Reshaping a nanobody against a Bacillales group-specific protein

The surface this nanobody covered on its target, a group-specific protein from Bacillales, combined a proline-bearing loop, a short strand and neighboring helices. It offered hydrophobic side chains, exposed backbone for hydrogen bonds and a positively charged flank. All structures and outcomes described here were computed predictions, not experimental measurements.

Target sequence: MKFYIGSSFSNISQVRELAAFLKEQGFRQTYDWTSNSRAEDAEELRSIGEAEFAAVKEADFVVILLPAGKGSHIELGFALGFGKRVYLYAGEDLTDNPAEASTFYFLPQVIHLIGTFEELKKELIKRECRKESR

Starting nanobody: QVQLQESGGGLVQAGGSLRLSCAASGNTSSITSMGWYRQAPGKEREFVAAINRYGVTLYADSVKGRFTISRDNAKNTVYLQMNSLKPEDTAVYYCASDQGYYWGQGTQVTVSS

Structure prediction before any mutation:
Amino acid sequence: MKFYIGSSFSNISQVRELAAFLKEQGFRQTYDWTSNSRAEDAEELRSIGEAEFAAVKEADFVVILLPAGKGSHIELGFALGFGKRVYLYAGEDLTDNPAEASTFYFLPQVIHLIGTFEELKKELIKRECRKESR
Amino acid sequence: QVQLQESGGGLVQAGGSLRLSCAASGNTSSITSMGWYRQAPGKEREFVAAINRYGVTLYADSVKGRFTISRDNAKNTVYLQMNSLKPEDTAVYYCASDQGYYWGQGTQVTVSS
């Protein structure tokens, strides 16, 4: 199972923690944008954009950690368009701050994981690991 | 952790109507959406309709205008109103949560010509 994590630069530590946790469980990260150097020109930006687009397309599931940047909102759109399993994480209910929410968060294809970061990690493994009792 | 129980299936003549129910129990606060898939003999399971806890709906093209999904949050129950039924709607209908993370056991819908 392959994953992609979108968020913002203010959340790099959470992104890295979730990625490390998922890798320990045997999942493969399609692209680690947190390891990118600062892009210095348009060609570097284009190259990063191509990598991120391909990574979302390759992923089996996508996790968006809110608050997220503009790039990750575009990646949410890619994931929905590709028909990926999309998880949207927030520490509080999305309707608590409707002025800060995107309308796309509320499409039925988007799975909401609301709560603590530890609860997010547990729920993701529960959902993305095969259930042998089924 | 979540159980889904379907009801309301049966035999109906073409042009008729049927209403399916799916009651969710267990840790239902973790569910974002509930919906319906169907599987006819020898075919792949296909999406029919979904509704999330905010009331936003999604339908497969093959059922738009004929089927209506709705929900009762107080009862953790979703309903599928199926009108203008056709023989090609014959299938086992499965309730599902969050795009098939949890599944019900299915209910048979048979539409005779």

The starting design used all three binding loops. CDR1 met target I111, H112 and R127, CDR2 gathered around target F106 and P108, and CDR3 reached from target Q109 to K126 and R127. Each step made swaps in the template, meaning the best binder so far.

Once Y to F at position 54 and L to K at position 58 were introduced, the predicted interaction weakened sharply. In CDR2, Y54 had rested against target T95, F106 and H112, hydrogen bonding to the histidine, while L58 touched target Q109. The swaps removed a hydroxyl and added a charge, but the variant could not be placed reliably, leaving the cause open.

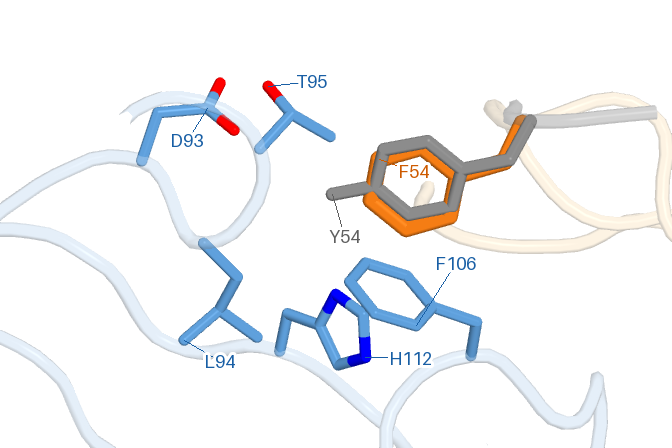
Y to F at position 54, with the old side chain gray, the new one orange, and target residues including T95, F106 and H112 blue. In every panel, a dashed line is a polar contact in that particular model; the text counts only contacts that most of the models share.

The short version for Q to W at position 99 and Y to L at position 101: likely no change in predicted binding. In CDR3, Q99 had hydrogen bonded to the target's Q109 backbone, whereas W99 bonded to target G83 and R85 and lay against R85, P108 and Q109. L101 kept target R127 but exchanged K126 for R85 and R130. Binder T32 lost its hold on the strand, perhaps offsetting the gains. The template stayed.

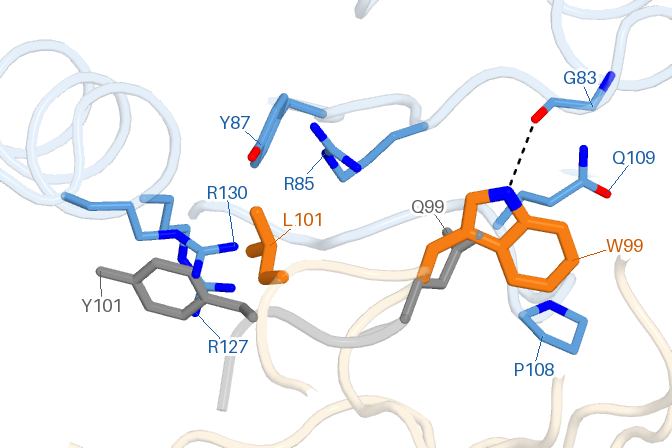
Q to W at position 99 and Y to L at position 101, with target R85, Q109 and R127.

With the template as the baseline, N to M at position 52 and T to M at position 57 greatly lowered predicted affinity. Binder N52 had hydrogen bonded to the target's F106 backbone and touched P108, which binder T57 only grazed. No dependable placement emerged. Methionine's side chain cannot donate that bond, a plausible but unisolated cause.

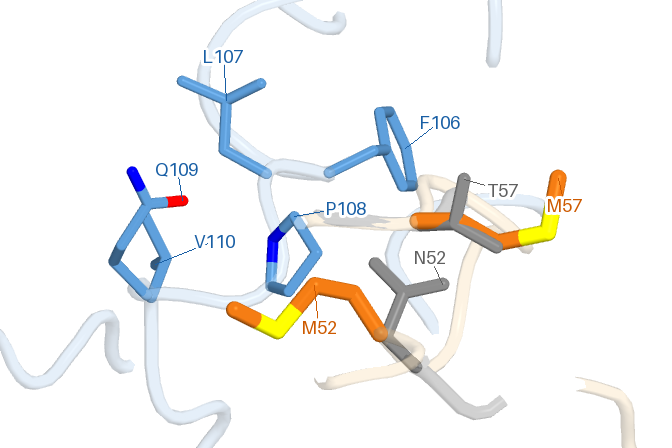
N to M at position 52 and T to M at position 57, overlaid on the earlier pose near target F106 and P108.

Once Q to W at position 99 and Y to F at position 101 were made, the modelled interaction became far weaker. The old residues had bonded to the target backbone at Q109 and K126, and the new contacts were uncertain. Tryptophan had been tolerated alongside L101, which suggested trouble with F101 or the pairing.

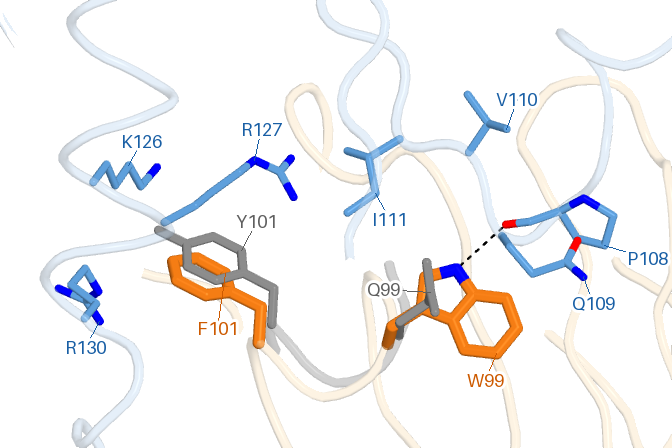
Q to W at position 99 and Y to F at position 101, with target Q109, K126 and R127.

The short version for Y to F at position 54 and L to F at position 58: much worse predicted binding. No credible arrangement replaced the old contacts with target T95, F106, H112 and Q109. F54 had now fared badly with both a charged and an aromatic partner, but both variants also gave up binder L58, so either position could have been responsible.

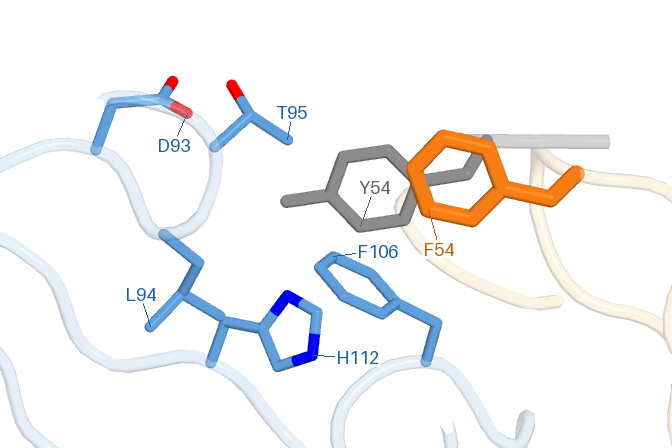
Y to F at position 54, near target T95, F106 and H112.

Against the template, V to S at position 56 and Q to W at position 99 cut expected affinity steeply. Binder V56 had leaned on target P108, and Q99 on target Q109. The variant had no trustworthy pose, though small, polar serine would plausibly cover a proline ring less well than valine.

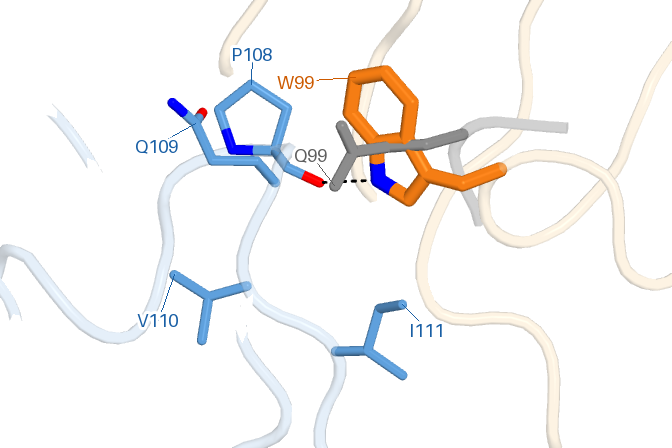
Q to W at position 99, beside target P108 and Q109.

Once T to Y at position 32, T to S at position 57 and Y to F at position 101 went in, the predicted interaction weakened greatly. Binder T32 had fitted against target I111 and H112, bonding to the latter's backbone, while T57 contributed little. With the new geometry uncertain, crowding by tyrosine was one guess. Another was that F101 forfeited the bond to target K126.

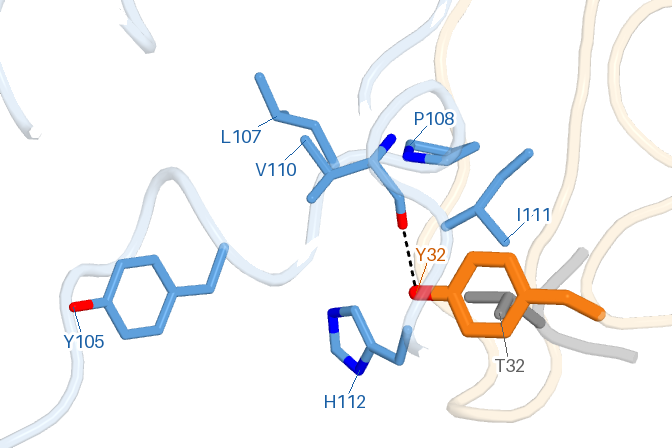
T to Y at position 32, near target I111 and H112.

The short version for Y to W at position 54, Q to F at position 99 and Y to V at position 101: better predicted binding. W54 still covered target T95, F106 and H112, without tyrosine's hydrogen bond. F99 gave up the bond to target Q109 but lay across R85, P108 and Q109, its backbone bonding to R85. V101 retained only target R127. Binder T32 lost target H112, and binder L58 lost target Q109. Broader aromatic packing may have outweighed the lost bonds, though no swap could be credited alone. All three entered the template.

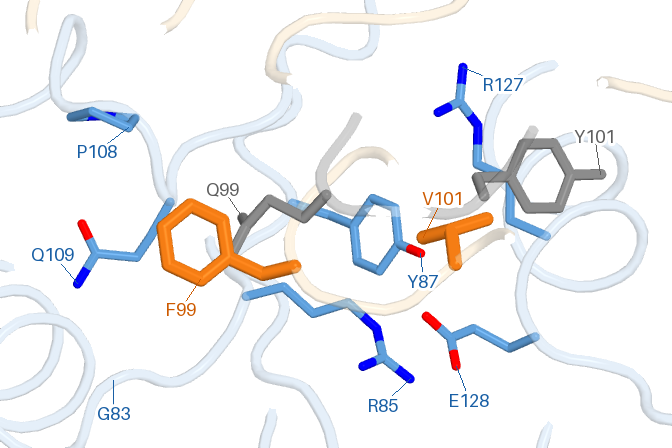
Q to F at position 99 and Y to V at position 101, with target R85, P108, Q109 and R127.

With this new template as the baseline, L to W at position 58 and F to Y at position 99 lowered predicted affinity drastically. Both old side chains had touched target P108, and the variant found no convincing placement. Extra bulk or an added hydroxyl may have been hard to accommodate around that loop.

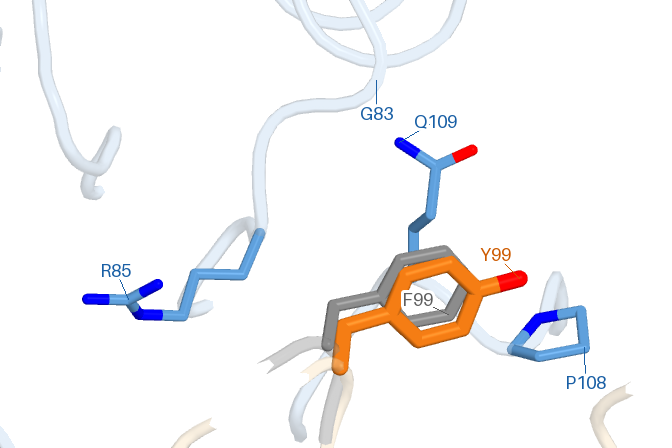
F to Y at position 99, among target G83, R85, P108 and Q109.

Once N to I at position 27 and S to P at position 30 were introduced, the modelled interaction strengthened. N27 had only brushed target K126, and I27 made no lasting contact. P30 preserved serine's backbone bond to target R127. The gains lay between them, where binder T28 now hydrogen bonded to target K126 and binder S29 to target E123. Proline restricts the backbone and may have helped arrange CDR1. Both swaps were carried forward.

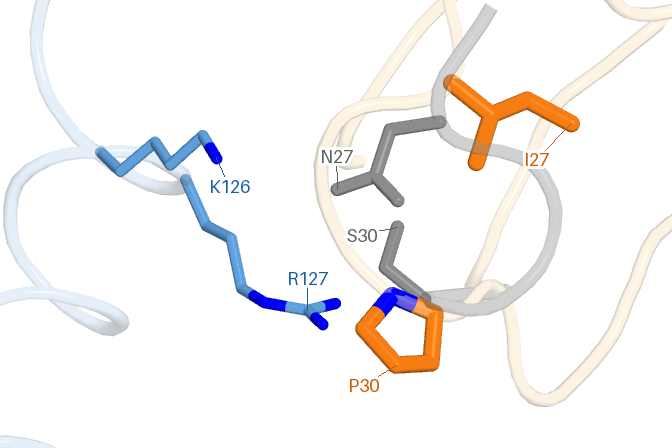
N to I at position 27 and S to P at position 30, with target K126 and R127.

The short version for W to Y at position 54 and V to E at position 101: far worse computed binding. Y54 touched the same residues as tryptophan. E101 stayed against target R127 and added salt bridges to R130 and K131. However, the binder shifted, separating its F99 from target R85 and its S33 from packing with target P108. The charge pairs may have come at the expense of the central fit.

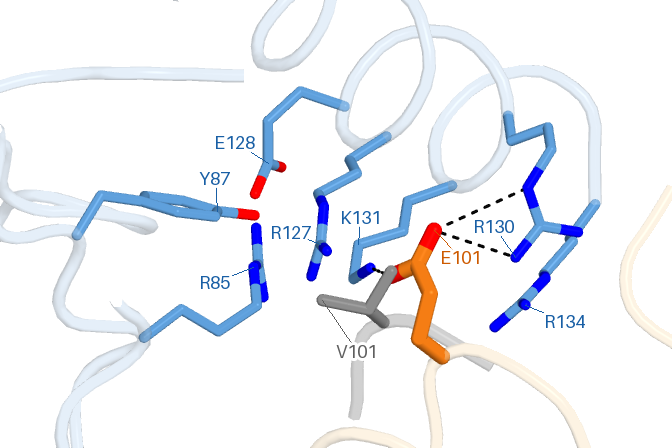
V to E at position 101, with target R85, R127, R130 and K131.

Relative to the template, P to I at position 30 and T to Q at position 32 raised predicted affinity. I30 kept the backbone bond to target R127 and added packing against K126, whose long carbon stem suits a hydrophobic neighbor. Where T32 had touched only target I111, the longer Q32 also reached H112 and bonded to its backbone. Binder V101 gained target R85. These gains apparently outweighed losing the bonds from binder T28 and S29, and both swaps joined the template.

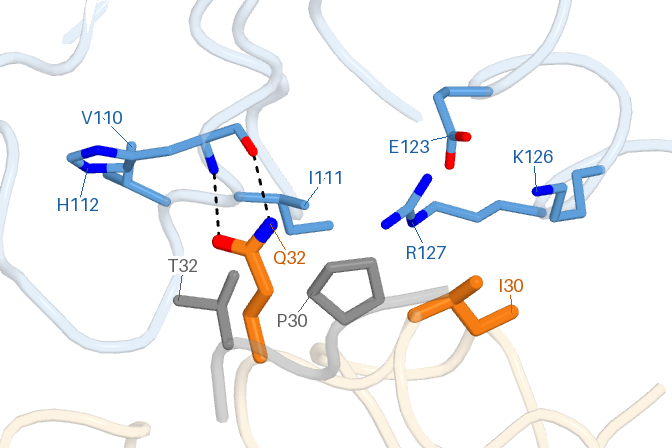
P to I at position 30 and T to Q at position 32, with target I111, H112, K126 and R127.

Once I to V at position 30 and N to L at position 52 were made, the predicted interaction weakened severely, leaving no reliable pose. Valine shortened the side chain that had met target K126. Leucine, like methionine earlier, could not supply asparagine's bond to the target's F106 backbone, a suggestive parallel although neither was tested alone.

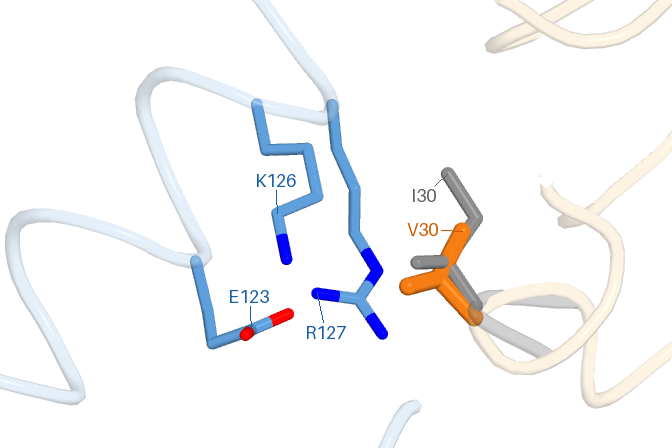
I to V at position 30, overlaid on the earlier pose near target E123, K126 and R127.

The short version for I to K at position 30, F to W at position 99 and G to E at position 100: worse predicted binding. K30 formed a salt bridge with target E123 but put positive charge beside K126, where isoleucine had packed. W99 traded the backbone bond to target R85 for a bond to G83. G100 had skimmed target R85, whereas E100's backbone bonded to K131. Repulsion or the lost R85 bond may have outweighed the additions, including a salt bridge from binder D98 to target R127.

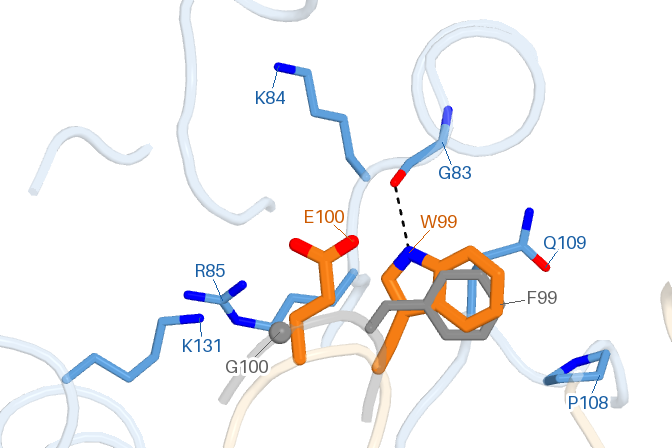
F to W at position 99 and G to E at position 100, with target G83, R85 and K131.

With the template as the baseline, F to L at position 99 and Y to L at position 102 greatly reduced expected affinity. L99 held target R85 and Q109 but no longer reached P108, while position 102 remained marginal. Binder V101 lost target R85, although binder L58 gained target Q109 and D98 paired with target R127. Leucine may have been too small to replace the ring.

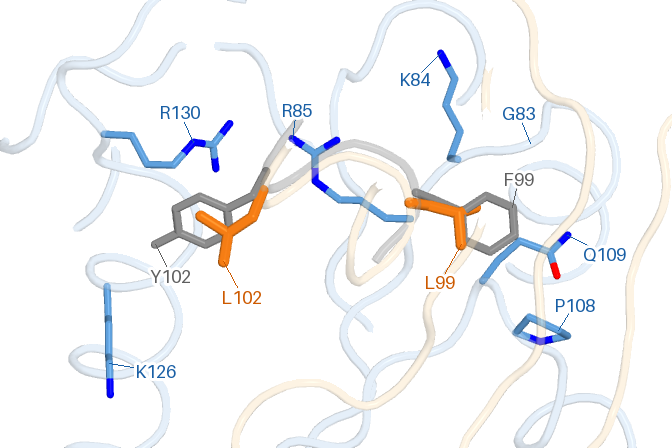
F to L at position 99 and Y to L at position 102, with target R85, P108, Q109 and R130.

The best design overall carried I27, I30, Q32, W54, F99 and V101. It was predicted to bind far better than the start, with moderate confidence in its modelled interface.

Final nanobody: QVQLQESGGGLVQAGGSLRLSCAASGITSIIQSMGWYRQAPGKEREFVAAINRWGVTLYADSVKGRFTISRDNAKNTVYLQMNSLKPEDTAVYYCASDFGVYWGQGTQVTVSS

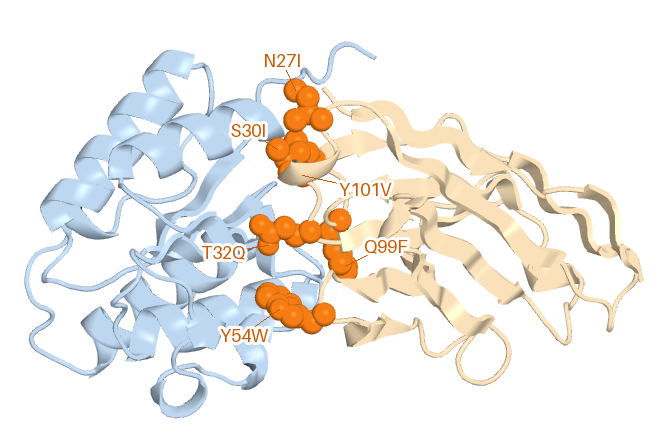
The final complex, with the target pale blue, the binder pale orange and side chains that differ from the start as orange spheres.

The predictions favored a binder that surrounded target P108 with nonpolar side chains, namely V56, L58 and F99, whose ring also reached target R85. They favored a broad aromatic at binder position 54 against target F106 and H112, and aliphatic residues at 30 and 101 against target K126 and R127. Polar binder residues Q32, S33 and N52 supplied hydrogen bonds to the target backbone, while D98 rested on target I111.

They disfavored variants with hydrophobic replacements at binder position 52, phenylalanine at 54 or 101, serine at 56, tyrosine at 32, larger residues at 58, or leucine or tyrosine at 99. Variants with added charges fared worse even when salt bridges formed. Because swaps always came in groups, these preferences remained inferences about combinations.